Nanobody edits against an Actinomycetes cyclase

The binder covers a patch of a cyclase from an Actinomycetes bacterium where helix, loop and strand meet. Charged side chains lie there beside a nonpolar stretch of isoleucine, proline and valine. The binder is a 113-residue nanobody (VHH), and both chains are numbered sequentially, without an antibody numbering scheme.

Target sequence: MSGHIMATLFIQHDVEDYDIWYAGYVSAEDLRQAHGYISKSLYRLEGSPNTIAAIHTFANRDQAAAFRDDPRLIERMHNIGVIGIPRVELYVEQE

Starting binder sequence: DVQLVESGGGLVQPGGSLRLSCAASESISDIYYMAWYRQGPGEQRELVAVIYSAGVAQYADSVKGRFTISRDNAKNMVYLLMSNLRPEDTAVYYCNRDENAPWGQGTQVTVSS

A model of the two together, with the target as the first chain:
């Protein structure tokens, strides 16, 4: 039953250098695949293009939470130039 | 909504230690990060330490090697162990789950010179 309700992980943060960050984001595909994500989308804030929103969709809440709570995620963010504490929110699909 | 109450502050000599506590009214296991901030006299509030849901901690350079943040999800507690305290650590210390969330009263730490 829980596997039928999809979940989305919303990640928002500033970056020091978009091109460096983006190369790291692309290289993180191994981590995304390890958690079985369904889709990803990337956005840059209009007027402040070094503010980034990344959205990842998972088959259920537990997969989204496992990705959120993987220490490799926050460690990779730190290593690729994410500034400050990222905003990370888990949303569950409403019927 | 989660209410956070800071405690454990006090007057301490330079080189001393204190442990601050942050008690949450509800479960913190799904809160992405918990953090300690501080605000000294006439200063802006600054981030001191953060503990992520993954268990990874990060620290401001001014406190690295001296402070340790930890979380106990079973007890809904976040701690800041402060060692080798200095007069410049004098501040009101606040915990928060999100910098946009309401701030509590904090707990005063005074390191006498």
């Amino acid at each position: 039953m829980s596997g039928h309700i999809m979940a989305t992980l919303f990640i928002q943060h500033d970056v020091e250098d978009y091109d460096i960050w983006y190369a790291g984001y692309v290289s993180a595909e191994d981590l995304r695949q390890a958690h079985g994500y369904i889709s990803k989308s990337l956005y840059r804030l209009e007027g402040s293009p070094n503010t980034i929103a990344a959205i990842h969709t998972f088959a259920n809440r537990d997969q989204a939470a496992a990705f959120r709570d993987d220490p490799r995620l926050i460690e990779r963010m730190h290593n690729i130039g994410v500034i400050g504490i990222p905003r990370v929110e888990l949303y569950v699909e409403q019927e | 909504d989660v209410q956070l109450v800071e405690s454990g502050g006090g007057l301490v000599q330079p080189g001393g230690s204190l442990r601050l506590s942050c008690a949450a009214s509800e479960s913190i296991s799904d809160i992405y990060y918990m953090a300690w901030y501080r605000q000294g006299p006439g200063e802006q509030r600054e981030l001191v330490a953060v503990i992520y849901s993954a268990g990874v901690a990060q620290y401001a350079d001014s406190v690295k090697g001296r402070f340790t943040i930890s979380r106990d999800n079973a007890k809904n507690m976040v701690y800041l162990l402060m060692s080798n305290l200095r007069p410049e650590d004098t501040a009101v210390y606040y915990c928060n789950r999100d910098e946009n969330a309401p701030w509590g009263q904090g707990t005063q730490v005074t390191v006498s010179s």

At the start, binder D30 in CDR1 forms salt bridges with target R61 and R68, and binder Y32 lies against target R68, P86 and V88. Binder Y33, L47, V50 and Y52 gather around target I85, while CDR2 residues 52 to 56 run along target D69, P71 and I74. All structures and outcomes here are computed predictions, and none has been measured. Each trial edits the template, meaning the best design so far.

Trial 1. Should Y33L and V56F be made, recognition of the target is predicted to deteriorate sharply. In the template, binder Y33 rests on target I85, and V56 on target P71 and I74. The edits remove a ring from one nonpolar contact and add a ring to another. No reliable pose emerges, so the contacts cannot show which is responsible.

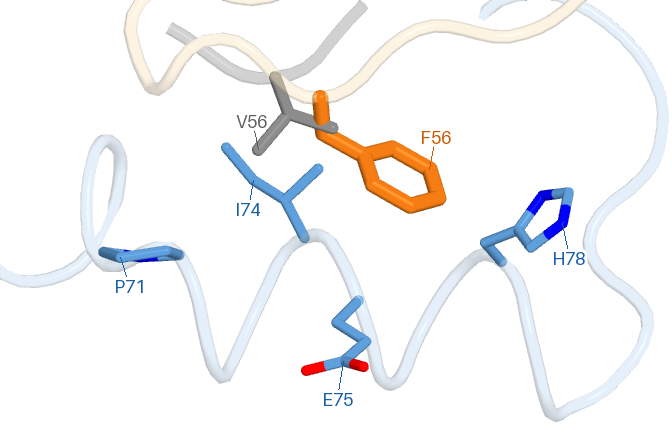
V56F near target P71, I74, E75 and H78, with the old side chain gray, the new one orange and target residues blue. Throughout, dashed lines are the polar contacts of just the one model drawn; the text goes by what most predictions agree on, which may be fewer bonds.

Trial 2. With Y33S and Y52Q, the binder is expected to hold the target much less firmly. Both tyrosines touch target I85, and binder Y52 also reaches target I74 and P86. The variant has no dependable placement. Serine and glutamine offer little nonpolar surface, which may leave the isoleucines poorly covered.

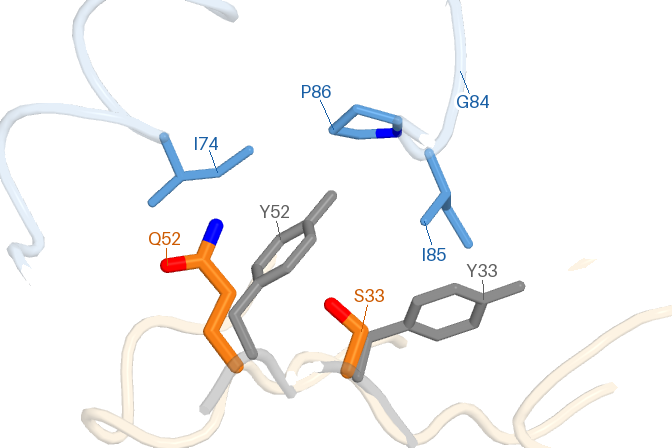
Y33S and Y52Q laid onto the template's pose, near target I74, G84, I85 and P86.

Trial 3. Relative to the template, Y33M with A54N probably binds far worse. Methionine replaces the ring on target I85 with a flexible chain, and asparagine adds polar bulk where binder A54 meets target D69 and P71. Either could disturb the fit, but the docking is too uncertain to tell.

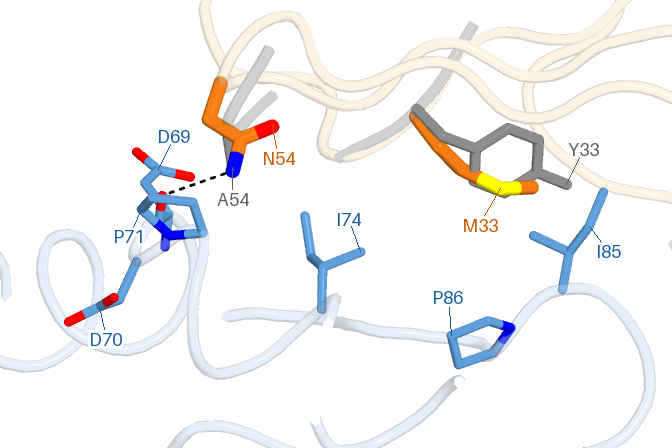
A54N and Y33M near target D69, P71, I74 and I85.

Trial 4. The prediction for Y32H with Y33L is, in short, much worse. These neighbouring CDR1 tyrosines together cover target R68, I85, P86 and V88. The variant finds no settled pose, perhaps because both replacements are smaller and histidine is a polar partner for proline and valine.

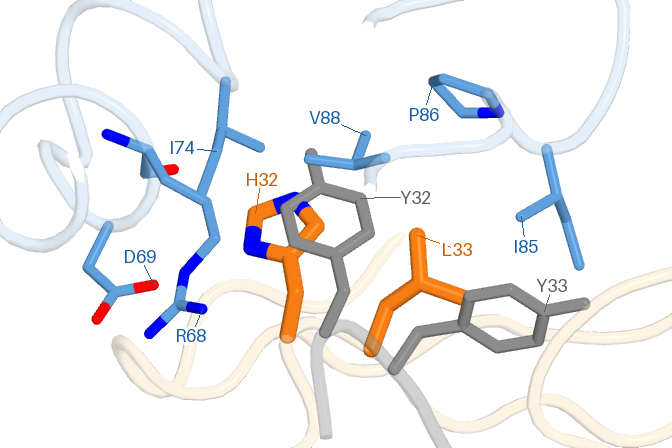
Y32H and Y33L near target R68, I85, P86 and V88.

Trial 5. Should Y52F and V56L be made, modelled recognition falls steeply. Both CDR2 positions contact target I74 in the template. The edits are conservative, removing a hydroxyl and lengthening an aliphatic side chain, yet no trustworthy pose remains. The contacts do not explain so large a loss.

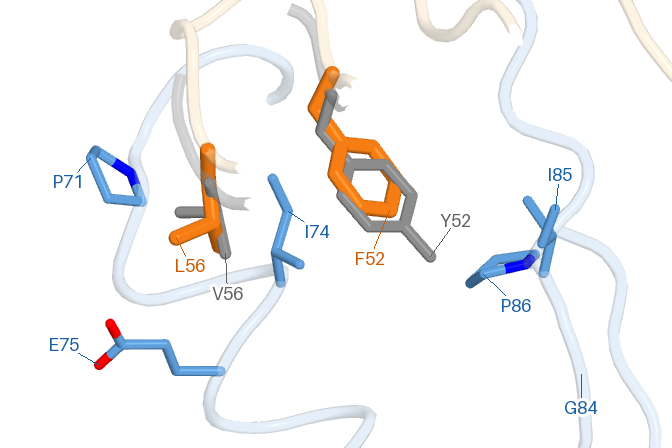
Y52F and V56L near target P71, I74, I85 and P86.

Trial 6. With Y32F and A54S, the binder is predicted to hold the target more firmly. Binder F32 keeps the contacts with target R68, P86 and V88, and S54 keeps those with target D69 and P71. Elsewhere, binder D30 gains a backbone hydrogen bond to target R68, while binder Y52 loses touch with target P86. A less polar ring may suit the proline and valine, and a small hydroxyl may suit the aspartate, though their effects cannot be separated. Both edits enter the template.

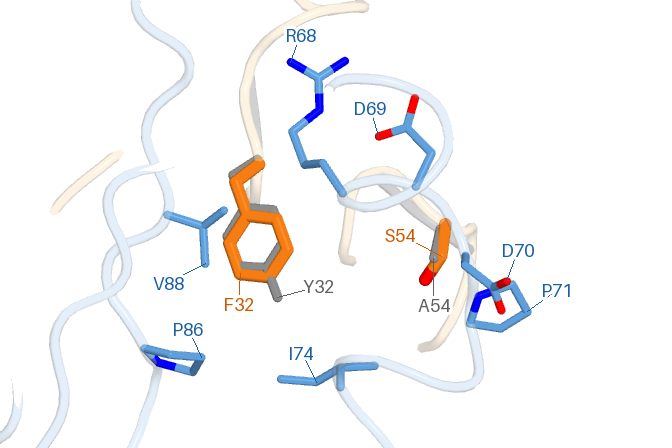
Y32F and A54S near target R68, D69, P71, P86 and V88.

Trial 7. Relative to the new template, F32M with S54Y probably binds much worse. The edits take away the ring that lies on target R68, P86 and V88 and put a large one beside target D69 and P71. Lost packing and crowding are both plausible, but there is no credible pose in which to check them.

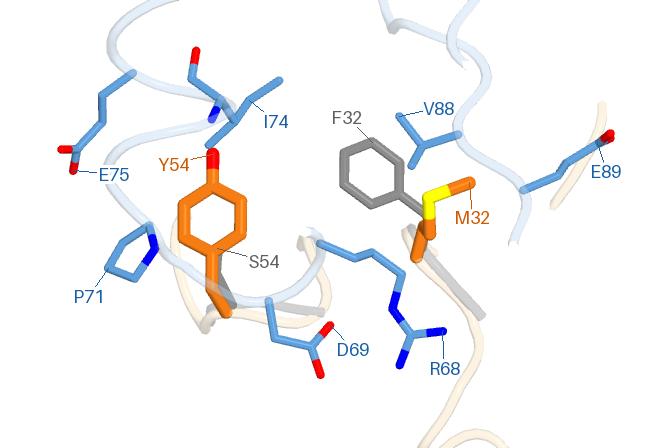
F32M and S54Y laid onto the template's pose, near target R68, D69, P71 and V88.

Trial 8. For S29Q with S53D, the computed verdict is far worse. Binder S29 only grazes target R68, whereas binder S53 forms a hydrogen bond with target D69. The variant cannot be placed with confidence. Aspartate at 53 would face another negative charge, so repulsion is a reasonable suspect.

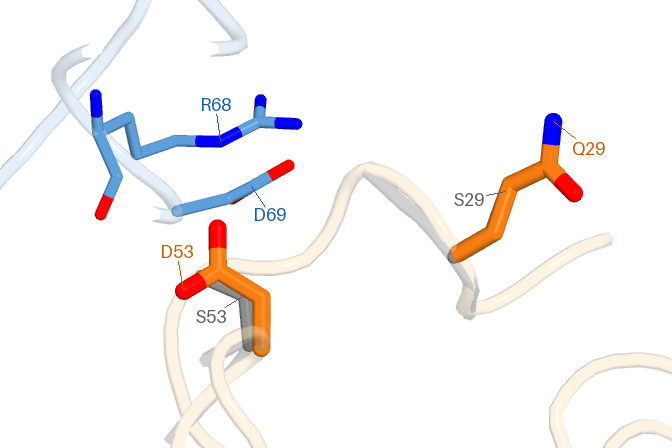
S53D and S29Q laid onto the template's pose, near target R68 and D69.

Trial 9. Should S53Y and V56H be made, recognition is expected to weaken greatly. Tyrosine carries its hydroxyl much farther out than the serine that bonds to target D69, and histidine brings a polar ring to target P71 and I74. Both may fit this helical surface poorly, although the pose is unresolved.

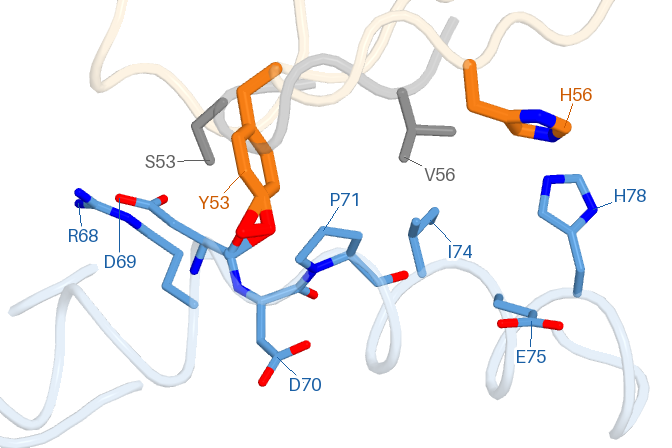
S53Y and V56H near target D69, P71, I74 and H78.

Trial 10. With F32Y and V56I, the modelled binder holds the target less firmly. The restored tyrosine touches target R68 and V88 but not P86, while binder I56 keeps target P71 and I74 and adds E75. The lost proline contact may matter, but tyrosine made that contact in the starting design, so its hydroxyl alone is an incomplete explanation.

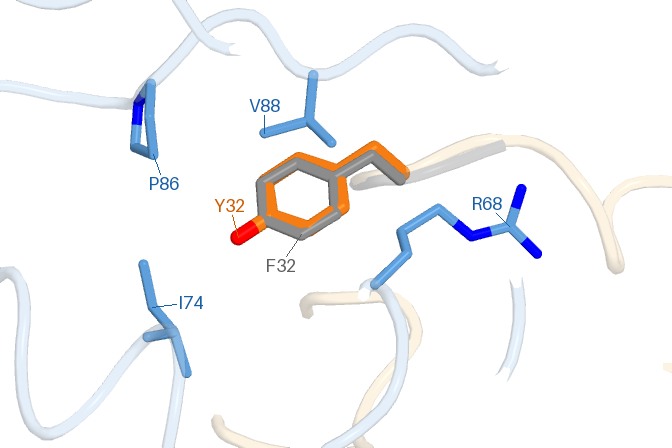
F32Y near target R68, I74, P86 and V88.

Trial 11. Relative to the template, F32E with S54R probably binds far worse. On paper, glutamate could pair with target R68 and arginine with target D69, but no convincing complex forms. The cost may come from placing charges against target P86, V88 and P71, which the original side chains cover.

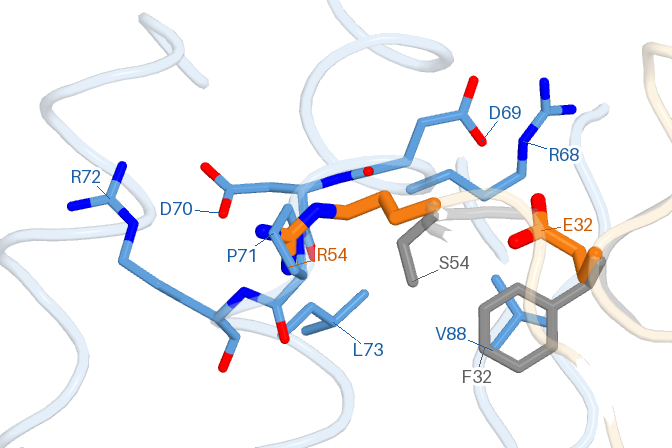
F32E and S54R laid onto the template's pose, near target R68, D69, P71 and V88.

Trial 12. Y52H with S54P is predicted to be, put briefly, much worse. In this template, binder Y52 lies against target I74 and H78, and S54 against target D69 and P71. Histidine shrinks the ring, while proline removes a backbone NH and may distort the CDR2 turn. The variant's position is too uncertain to confirm either effect.

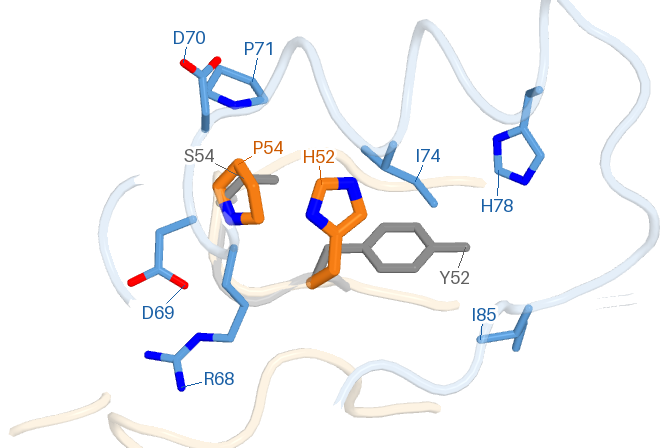
Y52H and S54P laid onto the template's pose, near target D69, P71, I74 and H78.

Trial 13. Should F32V and V50I be made, predicted recognition deteriorates badly. Valine is probably too short to span target R68, P86 and V88, and isoleucine adds bulk where binder V50 already meets target I85. Both sites stay hydrophobic, yet no reliable pose results, which suggests that shape also matters.

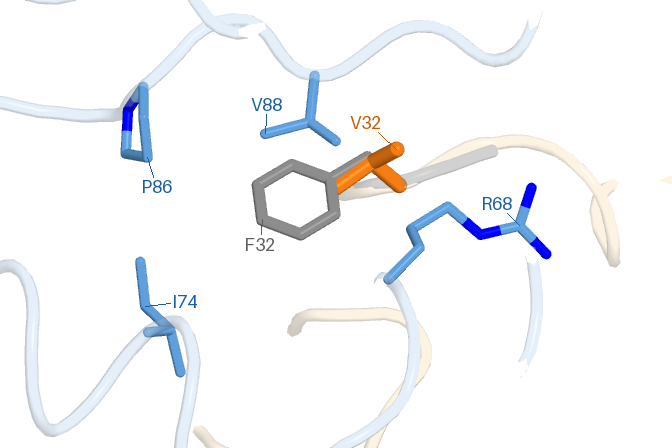
F32V laid onto the template's pose, near target R68, I74, P86 and V88.

Trial 14. With D30L and Y33L, the binder is expected to grip the target far less firmly. Binder L33 still contacts target I85, but L30 only brushes target R61 and R68, losing the salt bridges and the backbone hydrogen bond. Leaving those arginines without an acidic partner is a likely cost. Y33L may contribute too, since its earlier pairings also fare badly.

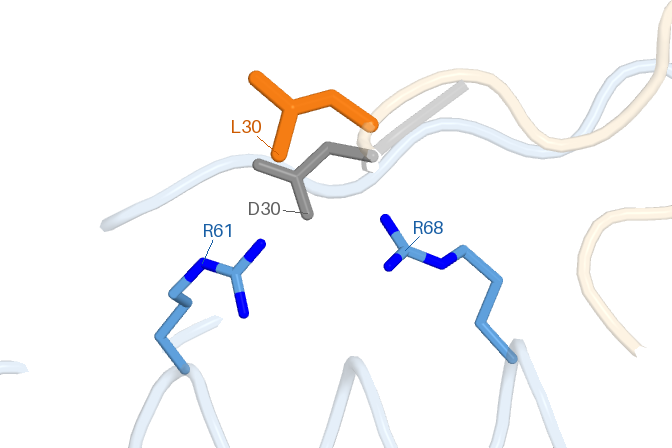
D30L near target R61 and R68.

Trial 15. Relative to the template, S53N with S54Y probably binds much worse. Both serines sit against target D69, and the variant yields no secure pose. Asparagine can still donate a hydrogen bond, but enlarging adjacent residues may crowd the turn. S54Y also appears in trial 7, again with a second edit.

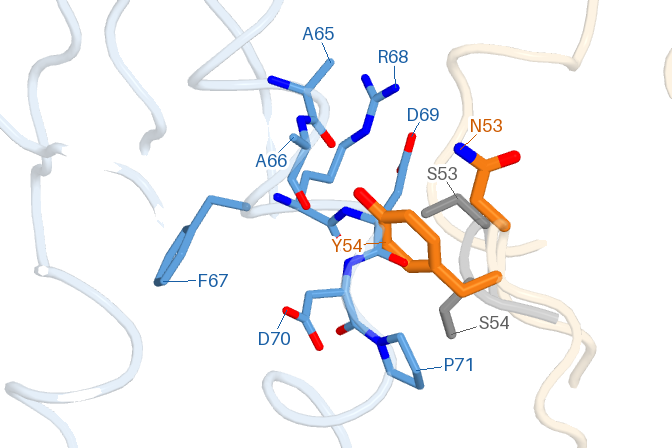
S54Y and S53N laid onto the template's pose, near target R68, D69, D70 and P71.

Trial 16. Summed up, the forecast for V56I with Q58L is far worse. Binder Q58 lies against target H78 and forms a hydrogen bond with it, whereas L58 has no persistent contact. Binder I56 keeps target P71 but loses I74, which binder F32 now touches. The drop exceeds that in trial 10, which shares V56I, so the lost polar contact may matter, although position 32 also differs.

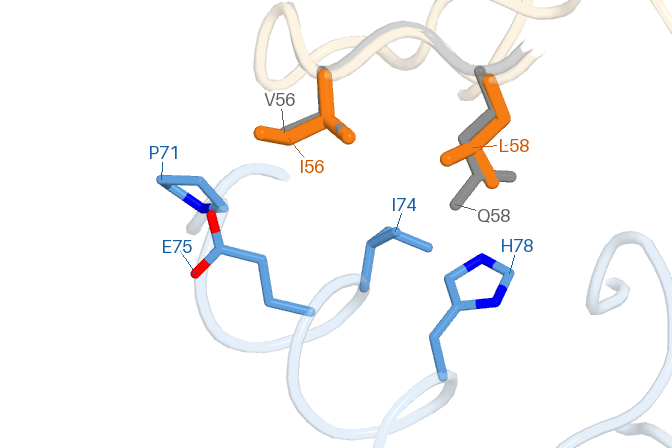
V56I and Q58L near target P71, I74, E75 and H78.

Trial 17. Should F32L and Y33N be made, computed recognition declines severely. The edits remove both adjacent CDR1 rings, leaving leucine to cover target R68, P86 and V88 and a polar amide to face target I85. The model settles on no clear pose, consistent with a need for broad packing here.

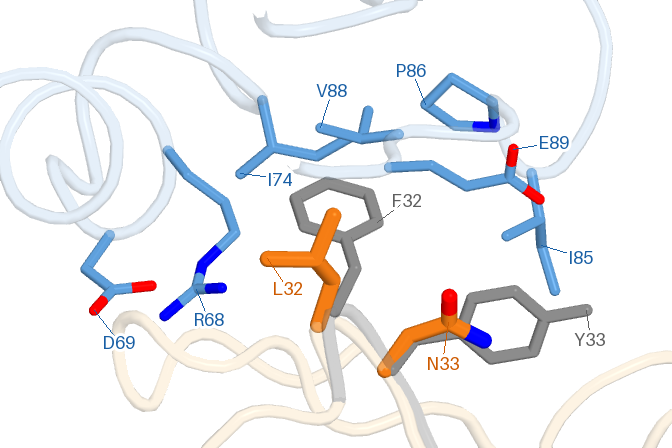
F32L and Y33N laid onto the template's pose, near target R68, I85, P86 and V88.

Trial 18. With F32W and N100R, the binder is predicted to hold the target more firmly. Binder W32 keeps target R68 and V88, reaches I74, and trades packing on P86 for a hydrogen bond to its backbone, presumably through the indole NH. In CDR3, binder N100 has no lasting contact, but R100 forms a salt bridge with target E89, despite lying near the positive target R87. Binder V56 also gains target E75. Either edit could account for the improvement, and both are kept.

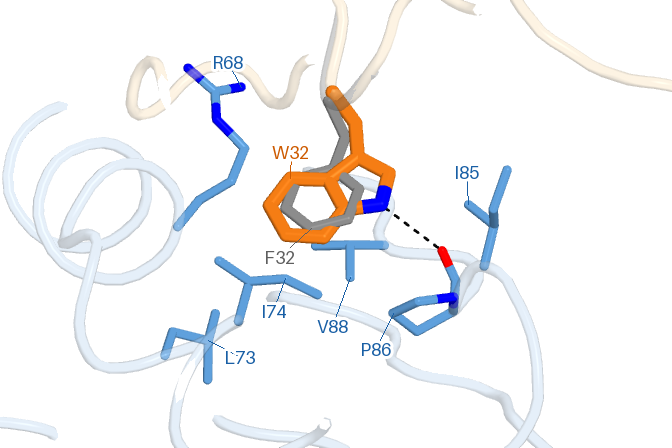
F32W near target R68, I74, P86 and V88.

The best design overall is that of trial 18, which differs from the start by Y32W, A54S and N100R. It is predicted to bind far better than the starting design, with moderate confidence in the modelled interface.

Final binder sequence: DVQLVESGGGLVQPGGSLRLSCAASESISDIWYMAWYRQGPGEQRELVAVIYSSGVAQYADSVKGRFTISRDNAKNMVYLLMSNLRPEDTAVYYCNRDERAPWGQGTQVTVSS

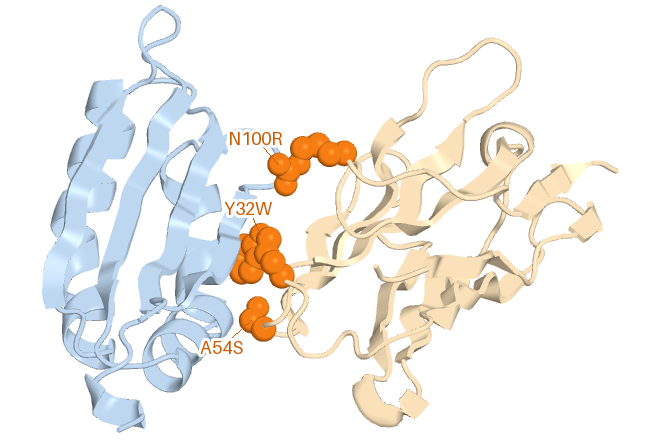
The whole final complex, with the target pale blue, the binder pale orange and the side chains that differ from the start shown as orange spheres.

Because every trial pairs two edits, what this target wants at any single position is an inference. The predictions favor an acidic residue at binder position 30, facing target R61 and R68, and a large aromatic at 32. Tryptophan suits the latter site in the best design, covering target R68, I74 and V88 while bonding to the P86 backbone. They also favor keeping binder Y33, L47, V50 and Y52 as a nonpolar cover for target I85.

Along target D69, P71 and I74, the preference is for compact side chains: serine at binder 53 to bond with D69, serine at 54 and valine at 56. Binder Q58 appears worth keeping as a polar partner for target H78, although that contact is not among those of the final model. Arginine at binder 100 can reach target E89, with target R87 a possible source of repulsion.

The predictions argue against replacing the tyrosines at binder 33 and 52, shrinking the aromatic at 32 or removing the charge at 30. They likewise disfavor bulk or charge at 53 and 54, proline at 54, and side chains larger than valine at 56.